The target was the DUF6795 domain-containing protein from Vibrio vulnificus, possibly one domain of a longer chain. The binder was a nanobody, numbered here sequentially from its first residue. All structures and all effects on binding reported below were computed; none was measured.

Target sequence: MNKYVLSPEISGHLTLDGKILENKEIYLECGFLKYRYNDETKTDLNGYFHFDPMIHSQWLKKSPLNQSYSYIGIYIIIEKEKIYLWESLFGYNQPFDFIVNNLKNLNCDLSTSEYLYYFKNTIVPNGVDLMLLSRCDIKGYKRREKYESI

Starting nanobody: QVQLVESGGGLVQAGGSLRLSCAASGRTFRVLSMGWFRQAPGKEREIVGAIKLFSGDTYYADSVRGRVTISRDYAQNTVYLQMNSLKPEDTAVYYCAASTTFDSSGISKADYYDYWGQGTQVTVSS

Here is the predicted structure of the unmutated complex.
């Protein structure tokens, strides 16, 4: 039995323009190979939310030649639109330390712009920087740029 | 939320070469694959080739294998289609397409792609 961590434990705090958002539904979406996993939670009276770790188990090991994506998306729904707090997408089956460290104490304000955060690739020497898209307070990045859609 | 703009089309003589570009803009973070399709007058749109953006793996239709190369500029969200040894039968409108679908087993099919460009004309004269 082989286990793959799709998402670490997530603990965060949600505000809008500094105001606590209590009892707000928050959704977690994870993608790995062809598998899709969803979870949901609500913010408490103080605006905090939590997701347990999401683990996939299978009998056969993932093939080394299988170019899979590990995706974590955290979003809320406002007026039938998904508003993302966090999106990470990597070709690896285990979360990087910067993902784990940021997701265990995530602070998000819906009025904040999204930023594209760049992290050093510690697995592939001279590899392309790793990217994370979020409107939350992200730490440990090399650089960031404001994410603007047309 | 994703806009695709093709460029580089035009008139070229048989045996010549042409490089098409597709620039992606908007919310491109979740785009996993990009492909090139073409449609000649009176024919159905057909795959030319595709690329998985994170792995770099490519797919090419048999009709163009050995004559085309797809490459990417990760920093500029741009994918290129280099076409060599062009034939009159390559005359078509060429479309760029992008997909947010994790399961890439359908990468050669049009319904795999969520976003499409307006197309660029390629005309190969004899």
């Amino acid at each position: 039995m082989n286990k793959y961590v799709l998402s670490p434990e997530i603990s965060g705090h949600l505000t809008l323009d500094g105001k606590i958002l209590e009892n707000k539904e928050i959704y977690l979406e994870c993608g790995f190979l062809k598998y899709r996993y969803n979870d949901e939670t609500k913010t408490d009276l103080n605006g905090y939310f939590h997701f347990d770790p999401m683990i996939h188990s299978q009998w056969l090991k993932k093939s080394p030649l299988n170019q899979s994506y590990s995706y974590i998306g955290i979003y809320i729904i406002i007026e039938k639109e998904k508003i993302y707090l966090w999106e990470s997408l990597f070709g690896y089956n285990q979360p990087f330390d910067f993902i784990v460290n940021n997701l265990k104490n995530l602070n998000c304000d819906l009025s904040t712009s999204e930023y594209l955060y760049y992290f050093k690739n510690t697995i592939v020497p001279n590899g392309v920087d790793l990217m994370l898209l979020s409107r939350c307070d992200i730490k440990g990045y090399k650089r960031r740029e404001k994410y603007e859609s047309i | 939320q994703v806009q695709l703009v093709e460029s580089g089309g035009g008139l070229v003589q048989a045996g010549g070469s042409l490089r098409l570009s597709c620039a992606a803009s908007g919310r491109t973070f979740r785009v996993l694959s990009m492909g090139w399709f073409r449609q000649a007058p009176g024919k159905e749109r057909e795959i030319v080739g595709a690329i998985k953006l994170f792995s770099g793996d490519t797919y090419y239709a048999d009709s163009v294998r050995g004559r085309v190369t797809i490459s990417r500029d990760y920093a500029q969200n741009t994918v290129y289609l280099q076409m060599n040894s062009l034939k009159p039968e390559d005359t078509a409108v060429y479309y760029c397409a992008a997909s947010t679908t994790f399961d890439s087993s359908g990468i050669s099919k049009a319904d795999y792609y969520d976003y499409w460009g307006q197309g660029t004309q390629v005309t190969v004269s004899s």

In the starting model, the first binding loop (CDR1) did much of the work. The binder's Phe29 lay among the target's Glu87, Ser88, Leu89, Leu116, Met131 and Leu133. Arg27 paired with the target's Glu87 and Glu114, and Arg30 with its Glu29. Leu32 and, from CDR2, Phe54 both rested on the target's Tyr69 and Leu89. From CDR3, Phe102 met the target's Gly31, Arg36 and Tyr71. This design was the first parent sequence.

## Trial 1: Phe29 and Arg30

The edits were phenylalanine 29 to tryptophan and arginine 30 to glutamate. Phe29 filled the greasy patch around the target's Leu89 and Leu133; Arg30 formed a salt bridge with Glu29, a hydrogen bond to Tyr84 and a contact with Tyr71.

The pair is expected to reduce affinity, so the parent sequence stayed. The model gave no reliable placement for either new side chain. Glutamate at 30 would face the target's Glu29 with like charge, a probable part of the problem, though the edits were not separated.

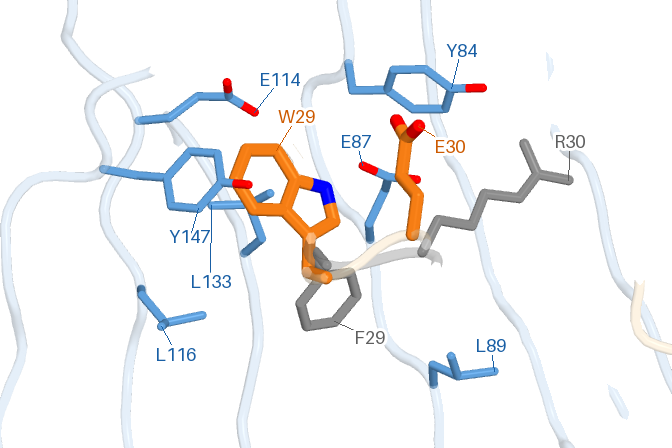
Phe29 to tryptophan and Arg30 to glutamate, old side chains gray and new ones orange, laid onto the earlier pose near the target's Glu87, Leu89 and Glu114 in blue. Throughout, dashed lines are the polar contacts of just the one model drawn; the text counts only contacts that most of the models share.

## Trial 2: Gly26

The edit was glycine 26 to alanine, in CDR1. Gly26 made only slight contact with the target's Tyr147, Ser149 and Ile150.

Reduced affinity is expected from this one added methyl group, and the parent sequence was kept. The variant's binding pose was uncertain. The old contacts were too slight to explain the loss; the extra bulk may have disturbed the loop.

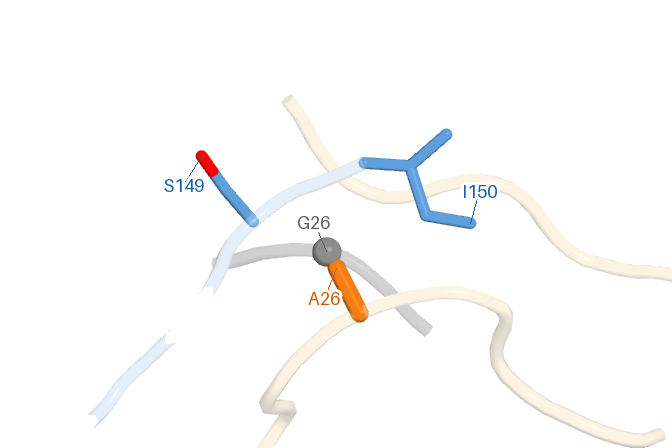
Gly26 to alanine, laid onto the earlier pose near the target's Ser149 and Ile150.

## Trial 3: Phe29, Arg30 and Phe102

Three edits came together: phenylalanine 29 to glycine, arginine 30 to proline and phenylalanine 102 to alanine. Phe29 and Arg30 had the contacts described in trial 1, and Phe102 packed against the target's Gly31, Arg36 and Tyr71.

The set is expected to reduce affinity, and the parent sequence did not change. No dependable pose emerged. Two aromatic rings and one positive charge were removed at once, which plausibly left the surface poorly filled, but no single edit can be blamed.

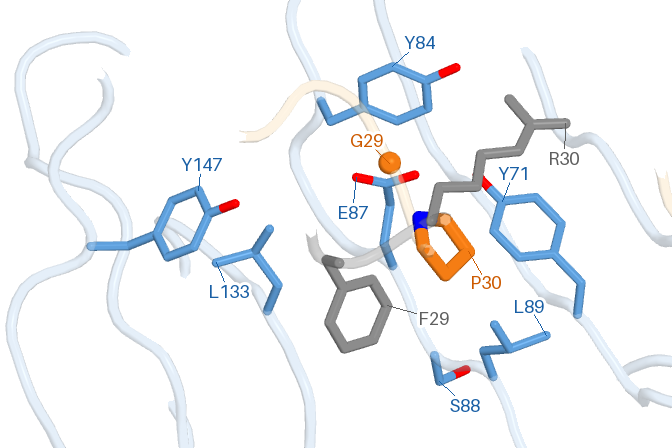
Phe29 to glycine and Arg30 to proline, laid onto the earlier pose near the target's Tyr71, Glu87 and Leu89.

## Trial 4: Thr101

The edit was threonine 101 to aspartate, in CDR3. Thr101 had no lasting contact with the target.

This edit is expected to enhance affinity, and the aspartate was carried into the new parent sequence. Asp101 only grazed the target's Leu33, so the contacts do not explain the gain. A negative charge may suit the neighborhood of the target's Lys34, but that is a tentative reading.

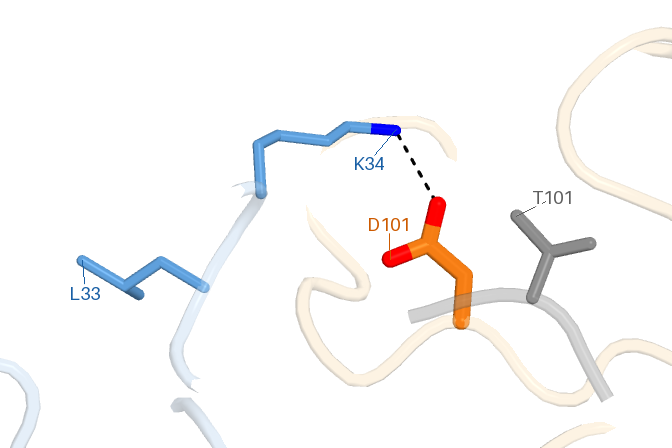
Thr101 to aspartate, with the target's Leu33 and Lys34.

## Trial 5: Ser104

The edit was serine 104 to alanine, also in CDR3. Ser104 made light contact with the target's Gln67.

Affinity is expected to stay about the same, and serine remained in the parent sequence. Ala104 lost even that light touch. The serine hydroxyl was probably contributing little here.

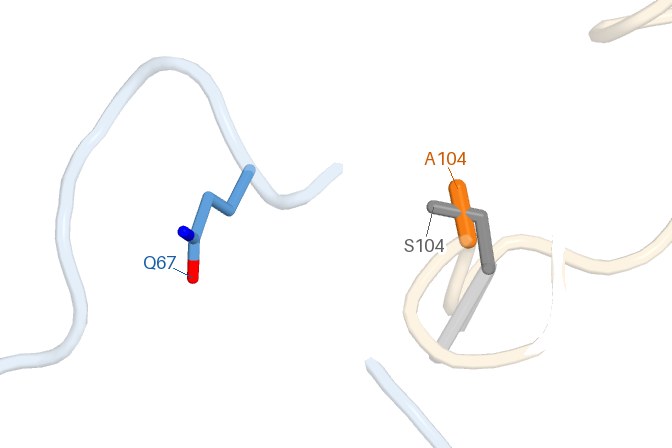
Ser104 to alanine, with the target's Gln67.

## Trial 6: Arg27

The edit was arginine 27 to tyrosine. Arg27 held salt bridges with two target acids, Glu87 and Glu114.

A large reduction in affinity is expected, and the parent sequence kept its arginine. The tyrosine variant had no trustworthy pose. Tyrosine is bulky and polar at its tip but carries no positive charge to answer the two glutamates, the likeliest reason for the loss.

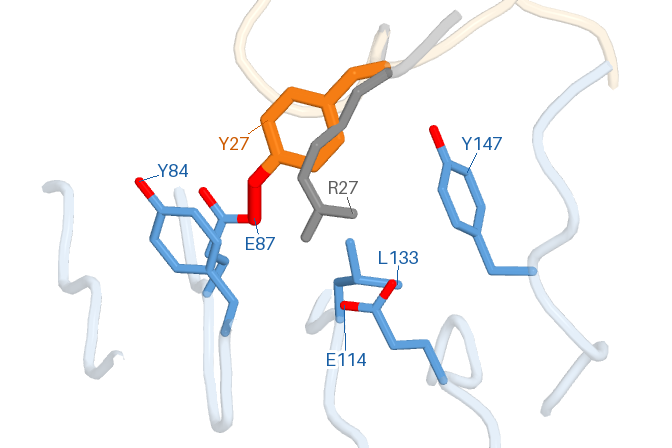
Arg27 to tyrosine, near the target's Glu87, Glu114 and Tyr147.

## Trial 7: Phe29, Arg30 and Thr100

The edits were phenylalanine 29 to arginine, arginine 30 to leucine and threonine 100 to isoleucine. Phe29 still sat in its greasy patch. Arg30 paired with the target's Glu29 and packed on Tyr71 and Glu87, despite lying close to the like-charged Arg36. Thr100 had no steady target contact.

Together they are expected to reduce affinity greatly; the parent sequence stayed. The model could not place the variant with confidence. A charged side chain at 29 would fit poorly among leucines and methionine, a reasonable inference that still leaves the three edits unseparated.

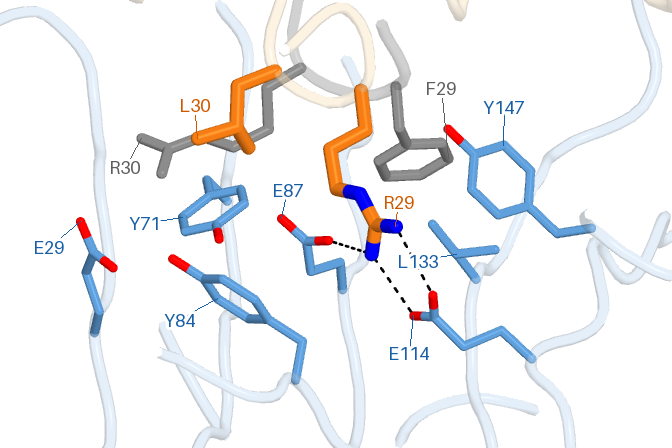
Phe29 to arginine and Arg30 to leucine, near the target's Glu29, Tyr71 and Glu87.

## Trial 8: Phe29 and Phe102

The edits were phenylalanine 29 to glutamate and phenylalanine 102 to leucine. Phe29 occupied the patch around the target's Leu89, Leu116 and Leu133, while Phe102 covered Gly31, Arg36, Tyr71 and Leu89.

Affinity is expected to fall greatly, and neither edit was retained. The pose was again unreliable. Glutamate at 29 would bring negative charge to a greasy patch bordered by the target's Glu87, a likely liability. The effect of Leu102 could not be read from this pairing.

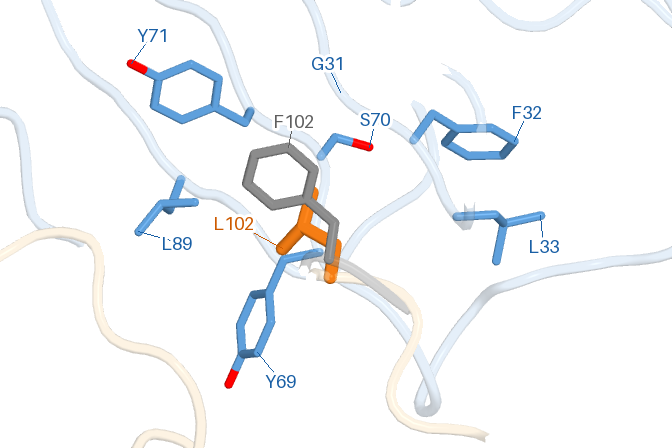
Phe102 to leucine, laid onto the earlier pose near the target's Gly31, Tyr69 and Tyr71.

## Trial 9: Arg27, Leu32 and Phe54

The edits were arginine 27 to asparagine, leucine 32 to isoleucine and phenylalanine 54 to valine. Arg27 bridged the target's Glu87 and Glu114. Leu32 packed on Tyr69 and Leu89, and Phe54 on those two plus Met131.

A large reduction in affinity is expected, leaving the parent sequence as it was. No new contact could be assigned confidently. Asparagine is neutral, so losing the charge at 27 probably mattered; the shares of isoleucine and valine remain unknown.

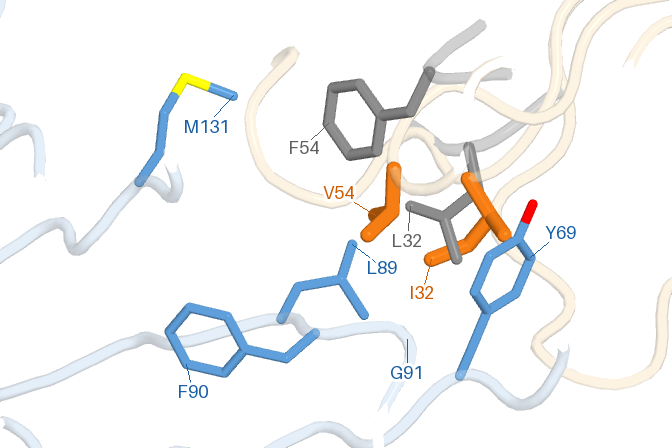
Phe54 to valine and Leu32 to isoleucine, near the target's Tyr69, Leu89 and Met131.

## Trial 10: Arg30

The edit was arginine 30 to serine, made alone. Arg30 paired with the target's Glu29 and lay against Tyr71 and Glu87, with Arg36 close by.

This single edit is expected to reduce affinity greatly, and arginine stayed in the parent sequence. The modelled position of serine was not dependable. Serine is short and uncharged, so it probably could replace neither the reach nor the charge of arginine.

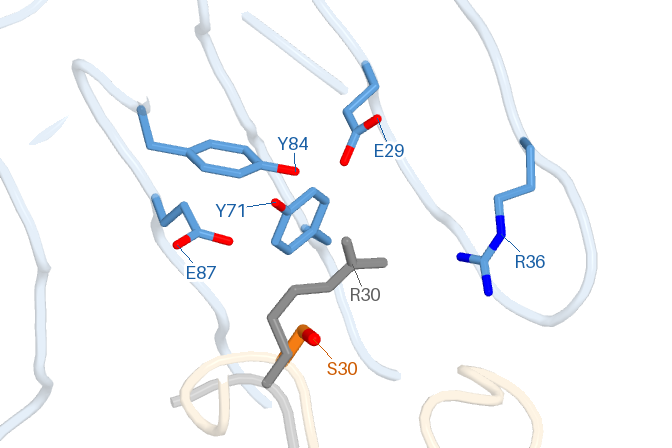
Arg30 to serine, near the target's Glu29, Tyr71 and Glu87.

## Trial 11: Phe29 and Ser104

The edits were phenylalanine 29 to tryptophan and serine 104 to arginine. Phe29 packed in its usual patch, and Ser104 touched the target's Gln67 lightly.

The combination is expected to reduce affinity, so both original residues remained. This time the pose was clear. Trp29 gained a hydrogen bond to the target's Glu87 and a contact with Tyr147 but no longer packed on Leu116 or Met131. Arg104 packed on Gln67. Elsewhere, Arg30 exchanged its salt bridge with Glu29 for one with Glu87, and Leu32 lost Leu89. The larger tryptophan ring may have fitted the patch less well.

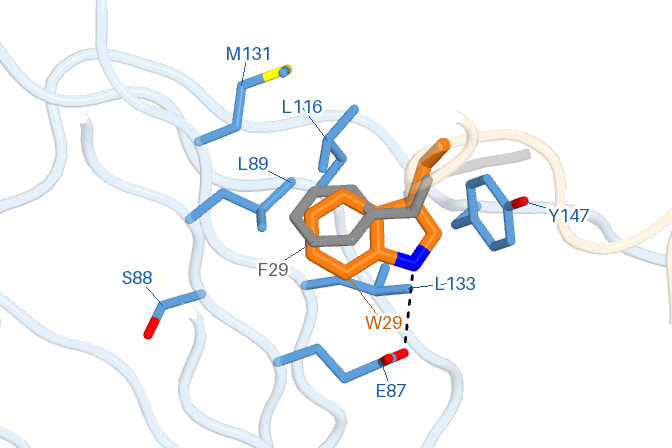
Phe29 to tryptophan, near the target's Glu87, Leu116, Met131 and Tyr147.

## Trial 12: Arg27, Arg30 and Leu32

The edits were arginine 27 to histidine, arginine 30 to tryptophan and leucine 32 to threonine. The two arginines faced the target's acids, Glu87 and Glu114 for Arg27 and Glu29 for Arg30; Leu32 rested on Tyr69 and Leu89.

Reduced affinity is expected, and the parent sequence went on unchanged. The variant had no settled pose. Much of the loop's positive charge was probably lost, along with a greasy side chain, but the separate effects are unknown.

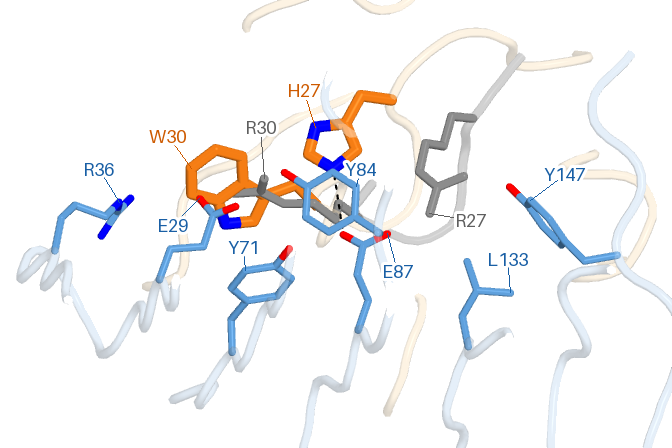
Arg30 to tryptophan and Arg27 to histidine, near the target's Glu29, Tyr71 and Glu87.

## Trial 13: Arg30

The edit was arginine 30 to tyrosine. Arg30 had the same contacts as in trial 10.

The change is expected to reduce affinity, and arginine was kept. Tyr30 hydrogen-bonded to and packed on the target's Glu87, but the salt bridge with Glu29 and the packing on Tyr71 were gone. Phe29 gained Tyr147 and lost Ser88, while Lys52 reached Tyr69. A neutral ring apparently did not make up for the lost positive charge.

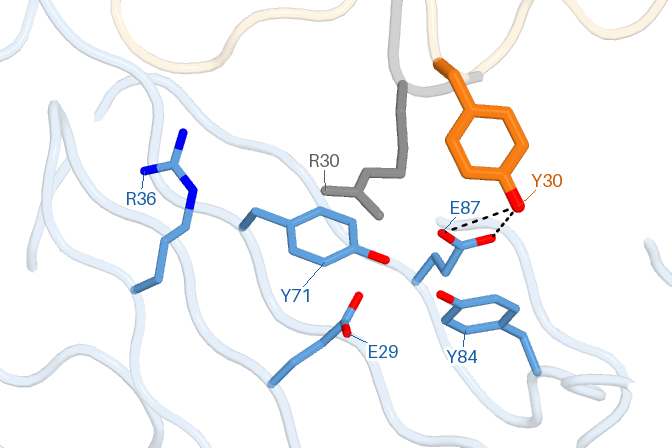
Arg30 to tyrosine, near the target's Glu29, Tyr71 and Glu87.

## Trial 14: Lys52, Phe102 and Ser104

The edits were lysine 52 to tyrosine, phenylalanine 102 to leucine and serine 104 to alanine. Lys52 and Ser104 each touched the target's Gln67 lightly; Phe102 packed on Gly31, Arg36, Tyr71 and Leu89.

The trio is expected to enhance affinity, and all three edits entered the parent sequence. Tyr52 packed on Gln67. Leu102 packed on Gly31, Leu33, Tyr69 and Tyr71, with a backbone-to-backbone hydrogen bond to Tyr69, and Ala104 made one to Gln67. Smaller side chains in CDR3 may have allowed a closer fit. Alanine 104 alone had changed little in trial 5, but the credit remains undivided.

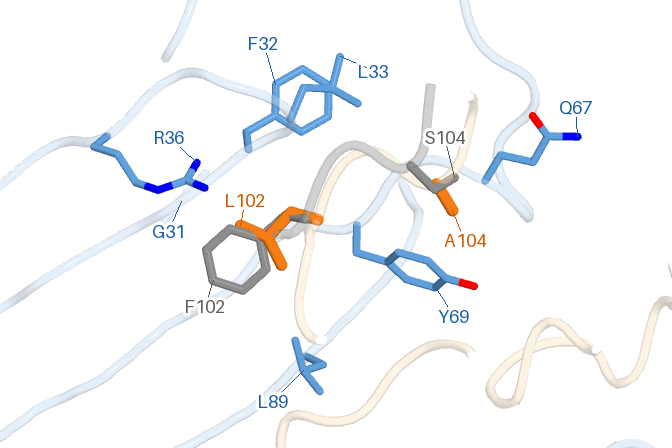
Phe102 to leucine and Ser104 to alanine, near the target's Leu33, Gln67 and Tyr69.

## Trial 15: Arg27 and Ala104

The edits were arginine 27 to glycine and alanine 104 to tyrosine. Arg27 bridged the target's Glu87 and Glu114 and packed on Tyr147; Ala104 packed on Gln67 and shared the backbone hydrogen bond with it.

Together they are expected to reduce affinity, so neither was adopted. The whole binder shifted. Gly27 merely brushed the target's Lys82, Tyr104 moved onto Tyr69, and Phe29 left Glu87 and Ser88 for Glu29 and Arg36. Losing the charged anchor at 27 plausibly contributed.

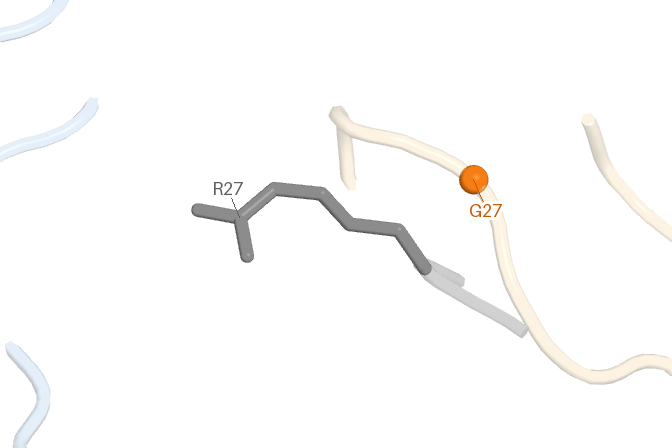
Arg27 to glycine, with the old binder laid onto the new pose and no target residue close enough to be drawn.

## Trial 16: Phe54 and Thr100

The edits were phenylalanine 54 to methionine and threonine 100 to arginine. Phe54 packed on the target's Tyr69, and Thr100 had no steady contact.

The pair is expected to enhance affinity, and both edits were carried forward. Met54 packed on Tyr69, Leu89 and Phe90; its flexible, greasy chain probably suited that surface. Arg100 still made no steady contact, so its share is unclear. The salt bridge between Arg30 and the target's Glu29 disappeared, yet the prediction improved.

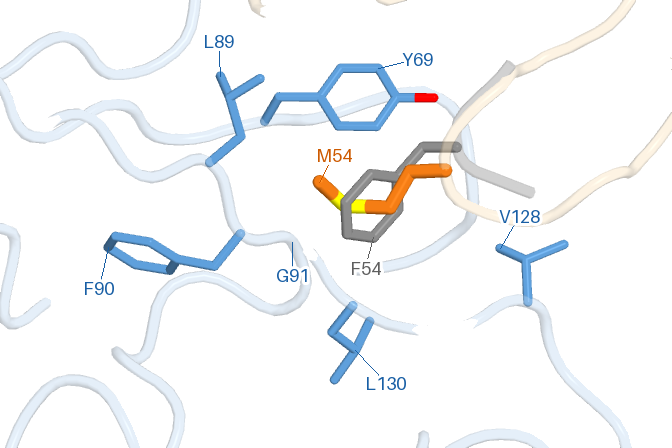
Phe54 to methionine, near the target's Tyr69, Leu89 and Phe90.

## Trial 17: Ala104

The edit was alanine 104 to tyrosine, now alone. Ala104 packed on the target's Gln67 and shared a backbone hydrogen bond with it.

Reduced affinity is expected, and alanine stayed. Tyr104 packed on Gln67 and Tyr69, but the backbone bond was lost. So were Met54's contact with Leu89, Asp57's hydrogen bond to Asn66 and Leu102's contact with Leu33. The bulky ring probably disturbed its neighbors.

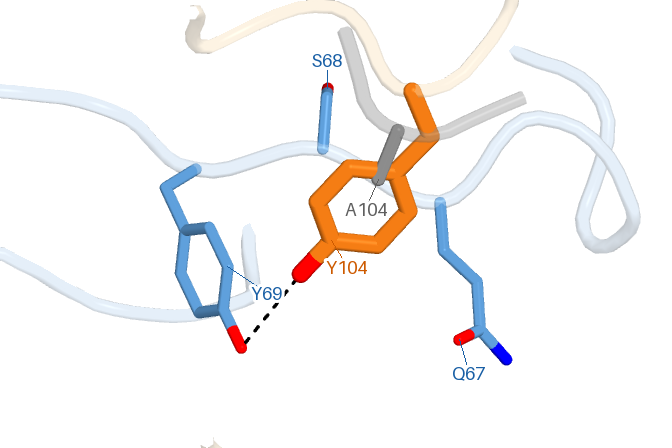
Ala104 to tyrosine, near the target's Gln67, Ser68 and Tyr69.

## The final design

The parent sequence from trial 16 was the overall best, and is expected to enhance affinity greatly over the starting design.

Final nanobody: QVQLVESGGGLVQAGGSLRLSCAASGRTFRVLSMGWFRQAPGKEREIVGAIYLMSGDTYYADSVRGRVTISRDYAQNTVYLQMNSLKPEDTAVYYCAASRDLDASGISKADYYDYWGQGTQVTVSS

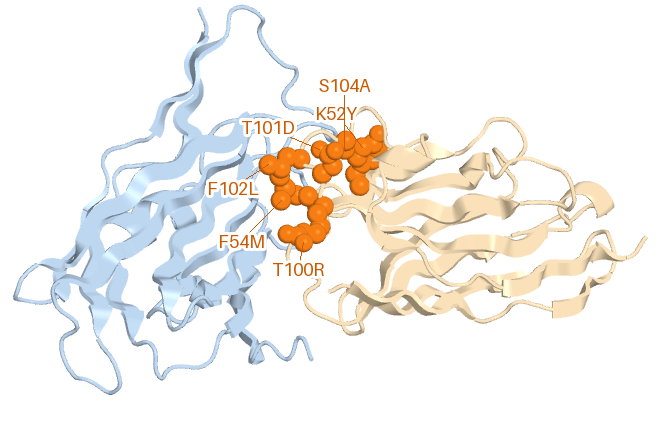
The whole final complex, target pale blue and binder pale orange, with the side chains that differ from the start as orange spheres.

## What this target wants from a binder

The predictions favored a positively charged CDR1 around a greasy center. Arginine at 27 suited the target's Glu87 and Glu114; tyrosine alone was expected to be much worse, and every set that removed this arginine also lost. Arginine at 30 was favored too, since serine and tyrosine each failed alone, although its salt bridge with Glu29 proved dispensable in the final model.

At 29, phenylalanine filled the patch formed by Leu89, Leu116, Met131 and Leu133. Tryptophan, glycine, arginine and glutamate all came in losing sets, so the case for phenylalanine is consistent but never isolated. Leucine at 32 rests on similar, weaker evidence. Glycine at 26 was best left alone.

Around the target's Tyr69 and Gln67, the favored set was tyrosine 52, methionine 54, leucine 102 and a small alanine at 104, where tyrosine was expected to hurt. Aspartate at 101 helped by itself, for reasons the contacts do not show. The benefits of 52, 54, 100 and 102 came only in combinations and remain unassigned. The predictions advise against giving up the CDR1 arginines, and they give reason for caution about charge at 29 and bulk at 104.